Nanobody Recognition of the Flagellar Protein FliT from Endozoicomonas

The target is FliT from Endozoicomonas, and the sequence used here may be a single domain of the protein. In well-studied bacteria, FliT is a chaperone of flagellar assembly.

Target sequence: MKNPDIVKEKLQEAIHNLSTATRNKDWTTLEALDSEARQAIEDALENGSSPSEEVKRLLGDLQMLYQEMISACQLERDHIQEQLMASKRRQAAIDSYQQSDKSRG

The site examined lies on helices of the target. It mixes nonpolar side chains (I15, L58, M64, L65, M69, A72 and L75) with charged ones: K8, R23 and R57 are basic, while E54, D61 and E68 are acidic. Q12, S19, T22 and S71 add uncharged polar groups. A binder therefore meets greasy patches bordered by charges of both signs.

The binder is a nanobody of 118 residues, numbered sequentially along the chain shown.

Starting design: QVQLVESGGGLVQAGGSLRLSCAASRSIGEPLKMGWYRQAPGKQRELVADISLLGSTNYADSVKGRFTIARDNAKNTAYLQMNSLKPEDTAVYYCNAYQIGSGDPDLWGQGTQVTVSS

Computed backbone of the complex, before any changes:
């Protein structure tokens, strides 16, 4: 199990970097930022104890940010939309984990 | 620590206009959404309008075509232009911002009174 403080910090950093790029409409680094966010999500969902309420909220914040980014892409070319289809898969993974949270003891 | 500050409220005759502004008392992080809610006496607080980081807007049906929301991302400031005001628009208007990645993500202002006389 990863250190909970490190998991939280990675999620916060991913949120900060993605939101900064989104605010500035800077799509040139999107693949790298998506990879960073994916790693933070994987670390947070690592097998073990249930995520803290703060980590759950941070995952929800990423979900909201990805929804904003996906919506913005629907106004742009197909190329950018293809690069973001991986984020839809991460959204589904977060949703699946949140739905399975009750099974933990 | 961070406070949202509304300005621009007041008394106006029906058919008139007001422009509300909302700014943070200090730099705020990553407000994914900024918006305005209102609460009339004896009623529940209701969404008036919100605007996302990339400019996507949402309006209550009762204000569509009359109110316009905008934001300035450099200043993290939201504006609500209210035209063709009606007495039923009378309420306390609250600014709201949602800061993703924050320990206190849901920020509210103190409210500004808007009164529309008939």
């Amino acid at each position: 199990m990863k250190n909970p403080d490190i998991v939280k910090e990675k999620l916060q950093e991913a949120i900060h970097n993605l939101s900064t790029a989104t605010r500035n409409k800077d799509w040139t680094t999107l693949e790298a930022l998506d990879s960073e966010a994916r790693q933070a999500i994987e670390d947070a969902l690592e097998n073990g104890s249930s995520p803290s309420e703060e980590v759950k909220r941070l995952l929800g914040d990423l979900q909201m940010l990805y929804q904003e980014m996906i919506s913005a892409c629907q106004l742009e070319r197909d190329h950018i939309q293809e690069q973001l289809m991986a984020s839809k898969r991460r959204q589904a993974a977060i949703d699946s984990y949140q739905q399975s949270d009750k099974s933990r003891g | 620590q961070v406070q949202l500050v509304e300005s621009g409220g007041g008394l106006v005759q029906a058919g008139g206009s007001l422009r509300l502004s909302c700014a943070a008392s200090r730099s705020i992080g990553e407000p994914l959404k900024m918006g305005w809610y209102r609460q009339a006496p004896g009623k529940q607080r209701e969404l008036v309008a919100d605007i996302s980081l990339l400019g996507s807007t949402n309006y209550a049906d009762s204000v569509k075509g009359r109110f316009t929301i905008a934001r300035d991302n450099a200043k993290n400031t939201a504006y609500l232009q209210m035209n063709s005001l009606k007495p039923e628009d009378t309420a306390v208007y609250y600014c709201n911002a949602y800061q993703i990645g924050s320990g206190d993500p849901d920020l509210w202002g103190q409210g500004t009174q808007v009164t529309v006389s008939s």

Its three variable loops, CDR1, CDR2 and CDR3, supply nearly all the contacts. In CDR1, binder E30 pairs with target R23, and L32 rests against M64, L65 and E68. In CDR2, L54 covers T22, E68 and A72. In CDR3, Y98 and I100 reach the area around D61, M64 and L65. Structures and binding verdicts alike are computed here; nothing has been measured.

1. Design 1 combines two CDR substitutions on the starting design, E30W in CDR1 and I100W in CDR3. It is a much poorer predicted binder, and the starting design stays in place. E30 makes a salt bridge with target R23 and hydrogen bonds to H16 and S19, while I100 sits against I15, D61 and L65. With both tryptophans present, the model finds no placement it can trust. Tryptophan cannot replace the negative charge of E30, and it is much bulkier than isoleucine, so either change could plausibly be at fault.

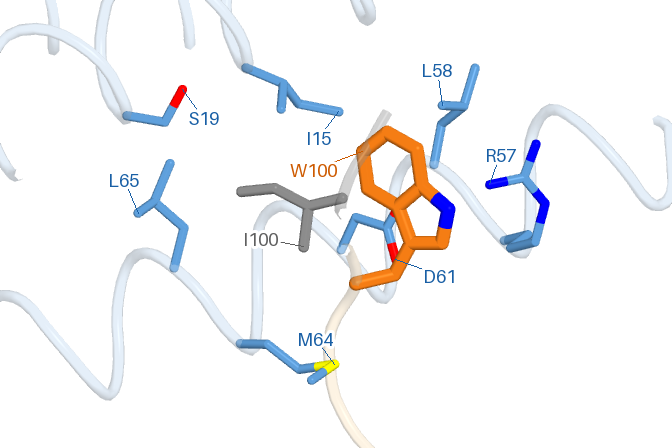
Close-up of I100W laid onto the earlier design's pose, with the old side chain in gray, the new one in orange and target residues including I15, D61 and L65 in blue. Each close-up shows one of several predicted models, with close polar atoms joined by dashes; the text counts only contacts that most of the models share.

2. Design 2 carries one substitution on the starting design, P105N in CDR3. Computed binding goes down, so the starting design is kept. P105 lies at the edge of the interface and only grazes target R57. The asparagine variant has no reliable predicted pose, so its new contacts cannot be read. So slight a contact does not explain the loss; a change in the loop's shape is possible, since proline is unusually rigid.

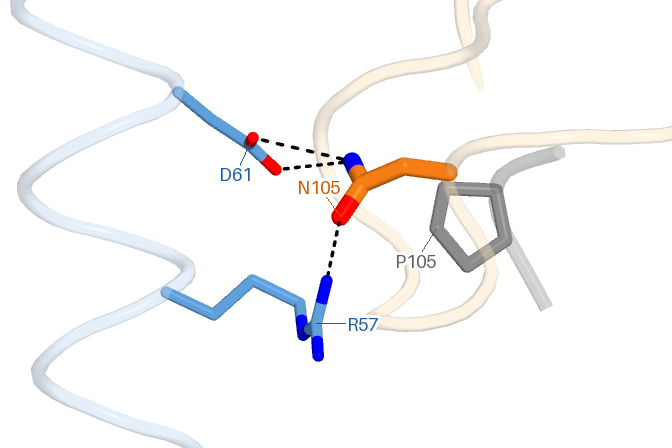
Close-up of P105N, with target residues R57 and D61.

3. Design 3 joins L54F in CDR2 to G103L in CDR3, again on the starting design. It is a better predicted binder and becomes the best design so far. L54 touches target T22, E68 and A72; F54 keeps all three and adds R23 and L65, though the backbone hydrogen bond to E68 is no longer seen. L103 has only marginal contact with E54 and R57. Elsewhere, binder K33 gains a salt bridge with E68, and N73 loses its contact with R23. The larger phenylalanine probably covers more of the surface, but the pair leaves the credit undivided.

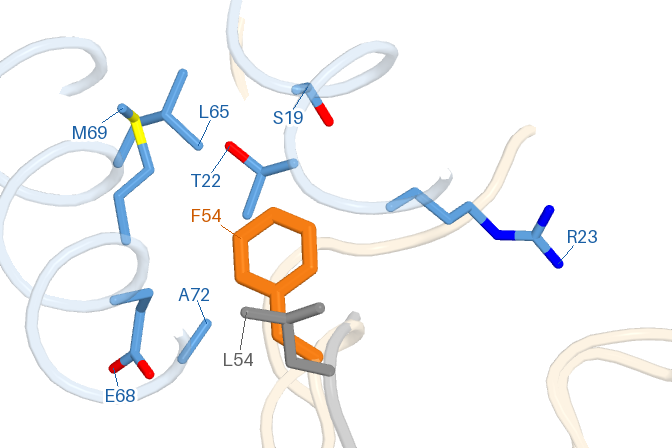
Close-up of L54F, with target residues including T22, R23, L65, E68 and A72.

4. Design 4 makes the single substitution L32V in CDR1 of design 3. By the score it is far inferior, and design 3 remains the best. L32 lies against target M64, L65 and E68, at the nonpolar center of the site. No dependable pose emerges with V32. Valine is nonpolar too, but shorter, so it probably fills this space less well.

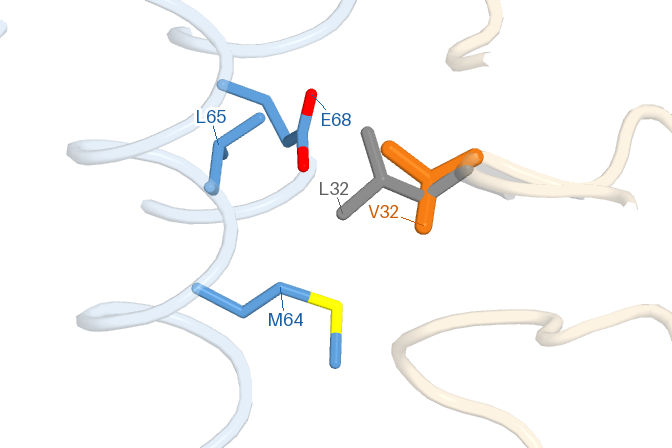
Close-up of L32V, with target residues M64, L65 and E68.

5. Design 5 places L32I in CDR1 and P105A in CDR3 on design 3. It is a poorer predicted binder and is not carried forward. I32 retains contact with target E68 but loses M64 and L65. At the other end of the interface, P105 leans on R57, whereas A105 has no lasting contact. Both sites lose nonpolar contact, a likely reason for the decline, although the shares of the two substitutions cannot be separated.

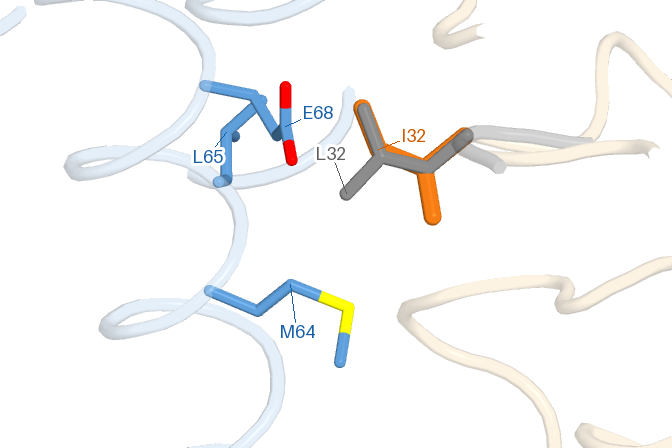
Close-up of L32I, with target residues M64, L65 and E68.

6. Design 6 introduces two CDR2 substitutions into design 3, F54S and S56T. Computed binding falls, leaving design 3 as the best. F54 spreads over target T22, R23, L65, E68 and A72. S54 keeps only A72 and E68, now hydrogen bonding to E68 through both its side chain and its backbone. L53 also gains a backbone hydrogen bond to E68, but L32 loses L65 and K33 loses its salt bridge with E68. T56 makes no steady contact. The added polar bonds probably do not repay the lost aromatic surface, though S56T may also contribute.

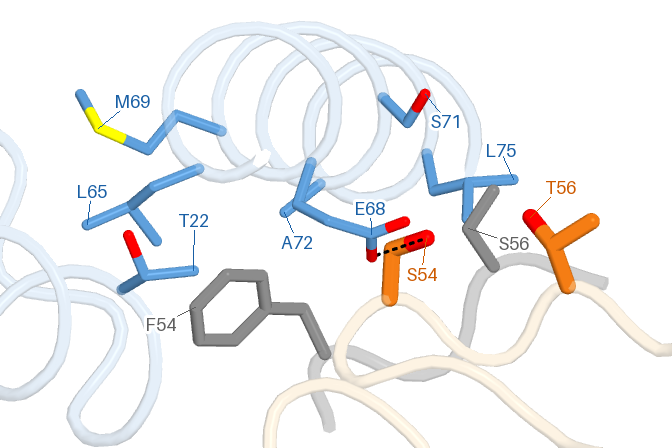
Close-up of F54S and S56T, with target residues including T22, L65, E68 and A72.

7. Design 7 pairs L32I in CDR1 with S56L in CDR2, on design 3. Its predicted binding is essentially unchanged, so design 3 is retained. I32 again touches target E68 without M64 or L65. S56 makes only light contact with the site, whereas L56 settles against S71 and L75. In CDR3, L103 gains contact with R57 and L58, and D104 gains a backbone hydrogen bond to R57. These gains may offset the loss around residue 32, but the pair does not show how much each substitution matters.

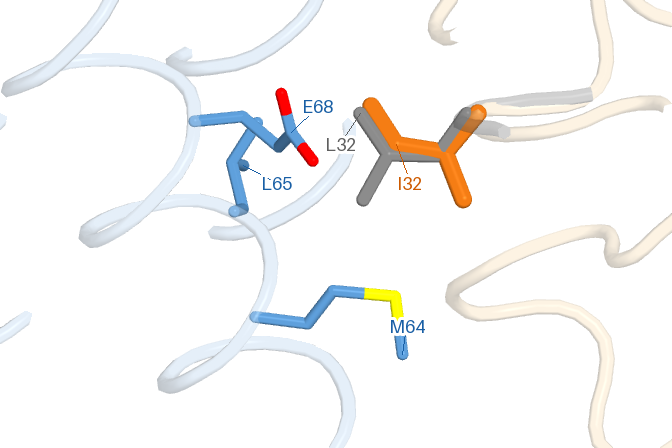
Close-up of L32I, with target residues M64, L65 and E68.

8. Design 8 puts L53I in CDR2 and S102A in CDR3 of design 3. It is inferior by the score, and design 3 stays in place. Both residues keep their listed contacts: I53, like L53, rests on target R23, and A102, like S102, hydrogen bonds to R57 through its backbone. The contacts therefore do not explain the decline, and neither substitution can be singled out.

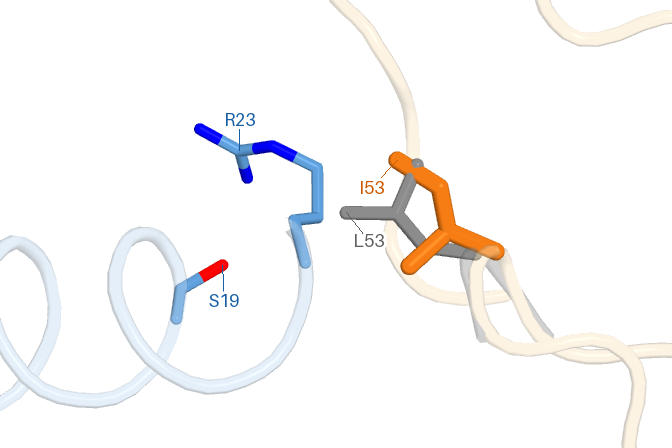
Close-up of L53I, with target residues S19 and R23.

9. Design 9 changes one CDR2 residue of design 3, with F54D. Predicted binding drops sharply, and the substitution is not kept. F54 covers target T22, R23, L65, E68 and A72, while the aspartate version yields no pose worth interpreting. Aspartate is small and negatively charged, so it probably loses the nonpolar contact and is poorly suited to a place beside the acidic E68.

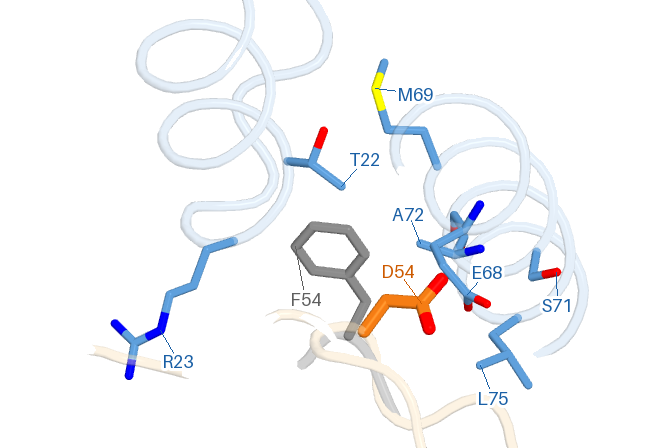
Close-up of F54D laid onto the earlier design's pose, with target residues including T22, R23, E68 and A72.

10. Design 10 combines G55A in CDR2 with S102A in CDR3, on design 3. It is a far poorer predicted binder; design 3 remains the best. G55 only brushes target L75, and A55 has no settled contact. The backbone hydrogen bond from residue 102 to R57 disappears, but L103 forms one to the same residue. With that bond apparently replaced, the contacts offer no clear reason for so large a drop. Alanine does add a side chain where glycine has none, which might disturb the CDR2 loop.

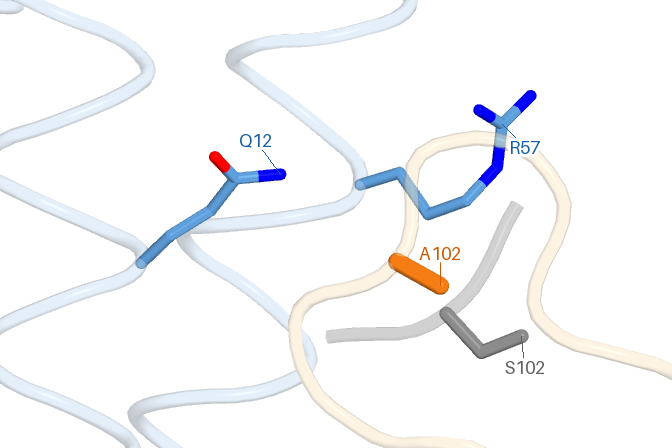
Close-up of S102A, with target residues Q12 and R57.

11. Design 11 tests G101L alone, in CDR3 of design 3. Computed binding goes down steeply, so the change is dropped. G101 meets target D61 through a backbone hydrogen bond, and with leucine no trustworthy interface is predicted. The likely problem is bulk: glycine has no side chain, so leucine needs room that this close approach may not provide.

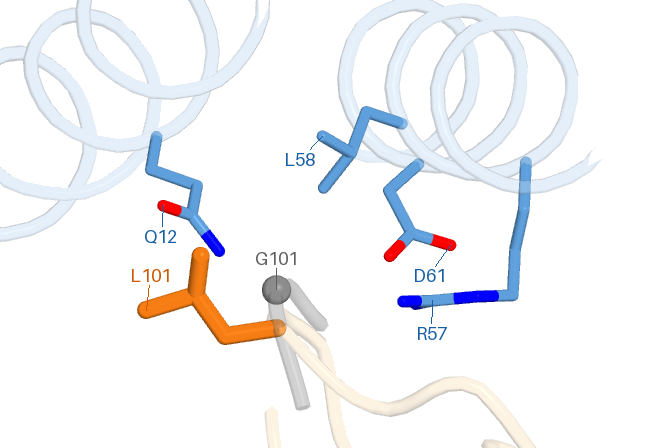
Close-up of G101L laid onto the earlier design's pose, with target residues including Q12, R57 and D61.

12. Design 12 makes F54L in CDR2 and L103E in CDR3, starting from design 3. It is much inferior by the score and does not replace design 3. L54 keeps T22 alone from the wide patch that F54 covers on the target. E103 brings a negative charge close to target E54, and K33 loses its salt bridge with E68. Reduced nonpolar cover and repulsion between like charges are both plausible causes, and the pair does not separate them.

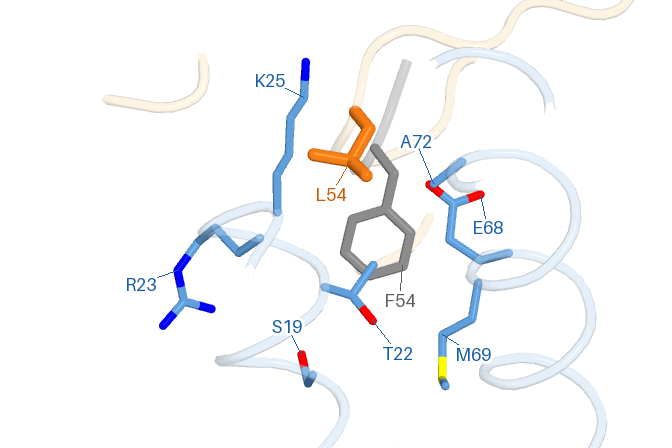
Close-up of F54L, with target residues including T22, R23, E68 and A72.

13. Design 13 carries K33L in CDR1 and Y98S in CDR3, on design 3. It is a far poorer predicted binder, and design 3 is kept. K33 forms a salt bridge with target E68; Y98 hydrogen bonds to D61 and rests against D61 and M64. The model offers no firm pose for the double variant. Leucine cannot pair with the charge on E68, and serine is much smaller than tyrosine, so both sites probably lose something useful, in unknown proportion.

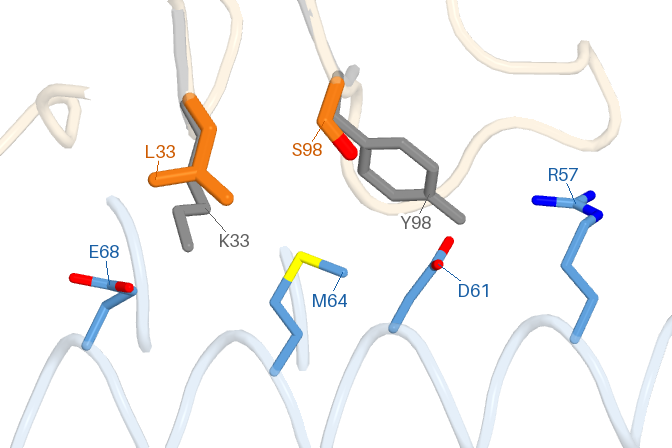
Close-up of Y98S and K33L laid onto the earlier design's pose, with target residues including D61, M64 and E68.

14. Design 14 makes the single substitution Y98F in CDR3 of design 3. It is a better predicted binder and becomes the best design so far. Y98 hydrogen bonds to target D61 and touches M64. F98 gives up the contacts with D61 but stays against M64. The hydroxyl group is the only difference between the two side chains, so the bond it allowed seems to matter less here than a fully nonpolar ring beside M64.

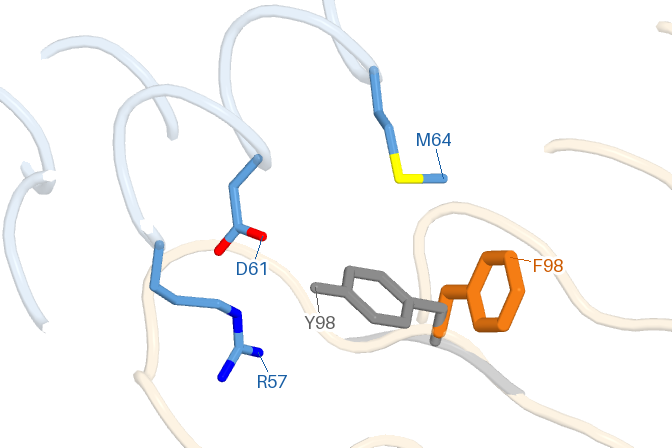
Close-up of Y98F, with target residues R57, D61 and M64.

15. Design 15 adds G29F to CDR1 of design 14. Predicted binding falls heavily, and design 14 remains the best. G29 has no steady contact with the target in design 14, and F29 gives no pose that can be relied on. The contacts do not explain the loss. Phenylalanine is far larger than glycine, so it may disturb CDR1 itself, but this is only a possibility.

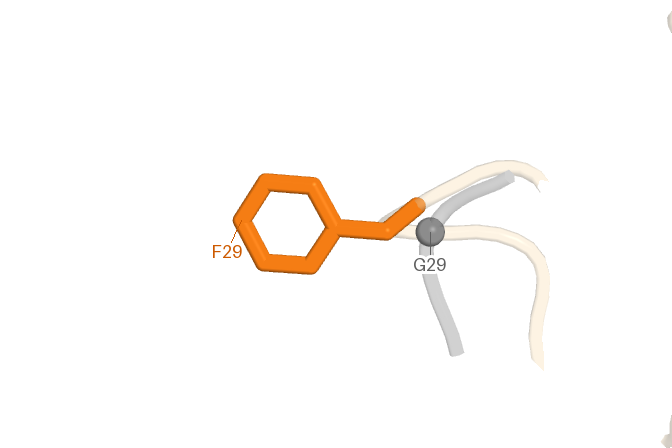
Close-up of G29F laid onto the earlier design's pose, with no target residue near enough to be drawn.

16. Design 16 applies F54L in CDR2 and L103D in CDR3 to design 14. It is a much poorer predicted binder and is set aside. In design 14, F54 reaches S19, T22, R23, L65, E68, M69 and A72 of the target; L54 holds only T22, E68 and A72, with a backbone hydrogen bond to E68. D103 forms a salt bridge with R57 but also lies near the like-charged E54. The whole pose shifts, and K33 loses its contacts with E68. The new salt bridge evidently does not compensate, perhaps because so much nonpolar contact is gone.

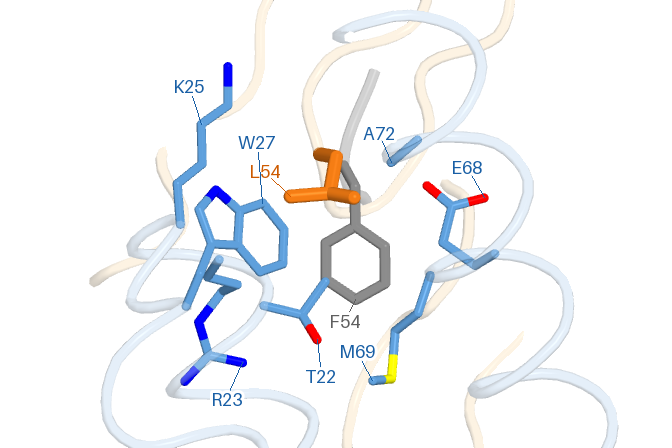
Close-up of F54L, with target residues including T22, R23, E68 and A72.

17. Design 17 sets two CDR2 substitutions, S52K and F54I, into design 14. Computed binding goes down by a large margin, leaving design 14 in place. S52 rests on target E68, close to the broad patch under F54. No interface can be read with confidence for K52 and I54. Lysine could in principle attract E68, so charge does not account for the result; isoleucine's smaller, nonaromatic side chain is one plausible weakness.

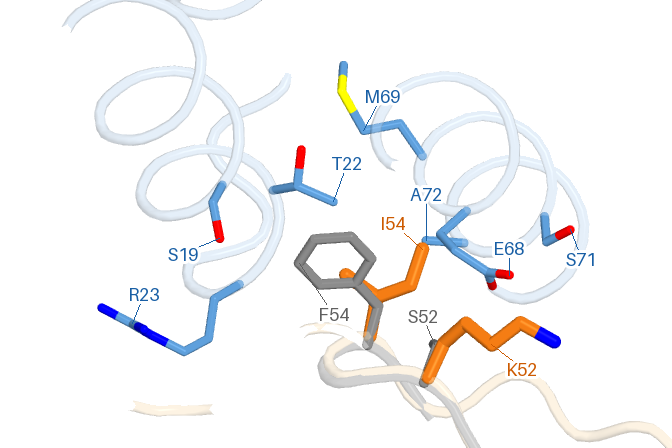
Close-up of F54I and S52K laid onto the earlier design's pose, with target residues including T22, R23, E68 and A72.

18. Design 18 brings F54L in CDR2 together with D106Q in CDR3, on design 14. It is far inferior by the score, and design 14 stays the best. F54 has its wide nonpolar contact, while D106 only skims target R57. The variant has no convincing predicted pose. Leucine offers less surface than phenylalanine, and glutamine lacks the negative charge that could attract R57; either loss may contribute.

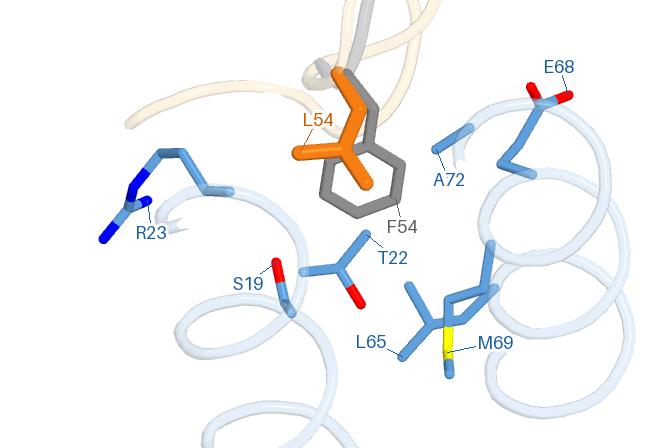
Close-up of F54L laid onto the earlier design's pose, with target residues including T22, R23, L65 and E68.

19. Design 19 exchanges two neighboring CDR3 residues of design 14, with F98I and Q99L. It is a better predicted binder and takes over as the best design so far. I98 keeps the contact with target M64, and L99 keeps the hydrogen bond to R57, which comes from the backbone. The unchanged contacts do not show where the gain arises. They do suggest that a nonpolar side chain without a ring can also serve at position 98.

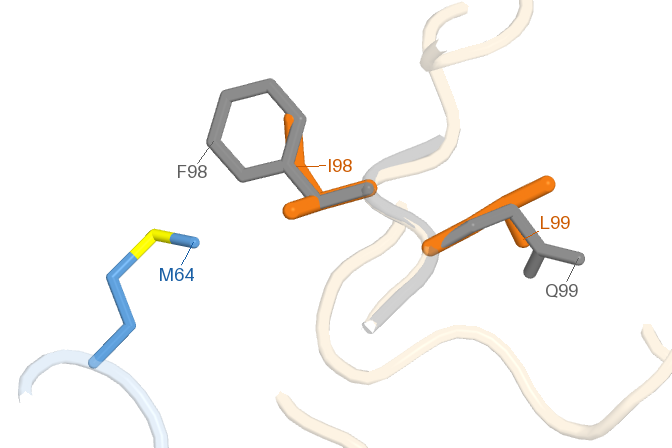
Close-up of Q99L and F98I, with target residue M64.

Design 19 is the overall best, and is predicted to bind far better than the starting design. It differs from the start by L54F, Y98I, Q99L and G103L.

Final design: QVQLVESGGGLVQAGGSLRLSCAASRSIGEPLKMGWYRQAPGKQRELVADISLFGSTNYADSVKGRFTIARDNAKNTAYLQMNSLKPEDTAVYYCNAILIGSLDPDLWGQGTQVTVSS

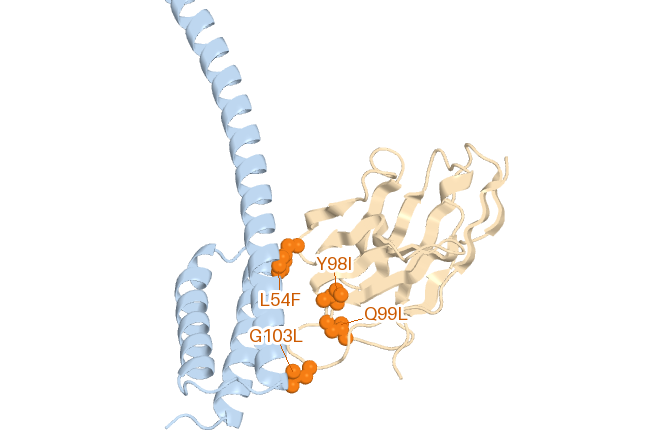
The whole final complex, with the target in pale blue, the binder in pale orange and the side chains that differ from the start as orange spheres.

What this target wants from a binder, as far as the predictions favor it, is a nonpolar core with well-placed charges around it. Position 54 is central. They favor a large aromatic side chain there, where F54 covers T22, R23, L65, E68, M69 and A72 of the target. Aspartate alone is much worse; serine, leucine and isoleucine also do poorly after phenylalanine is in place, but always alongside another substitution. L32 is best kept against M64, L65 and E68: valine alone is much worse, and isoleucine, tested only in pairs, loses part of the contact. Position 98 favors a nonpolar side chain beside M64, with phenylalanine better than tyrosine and isoleucine better still when paired with Q99L.

Charge matters at the edges. E30 faces R23, K33 faces E68 and D106 faces R57, so matching charges are sensible to keep, although each was replaced only in combination. At position 103, leucine lies against E54, R57 and L58. Acidic residues there approach E54 and do poorly, though only alongside F54L.

CDR3 also binds through its backbone, at L99 and D104 to R57 and at G101 to Q12 and D61. The predictions favor keeping G101 free of a bulky side chain. G29 is also best left as glycine, and P105 as proline, though the contacts do not explain why. The evidence at positions 52, 53, 55, 56 and 102 comes only from pairs, and supports no firm rule.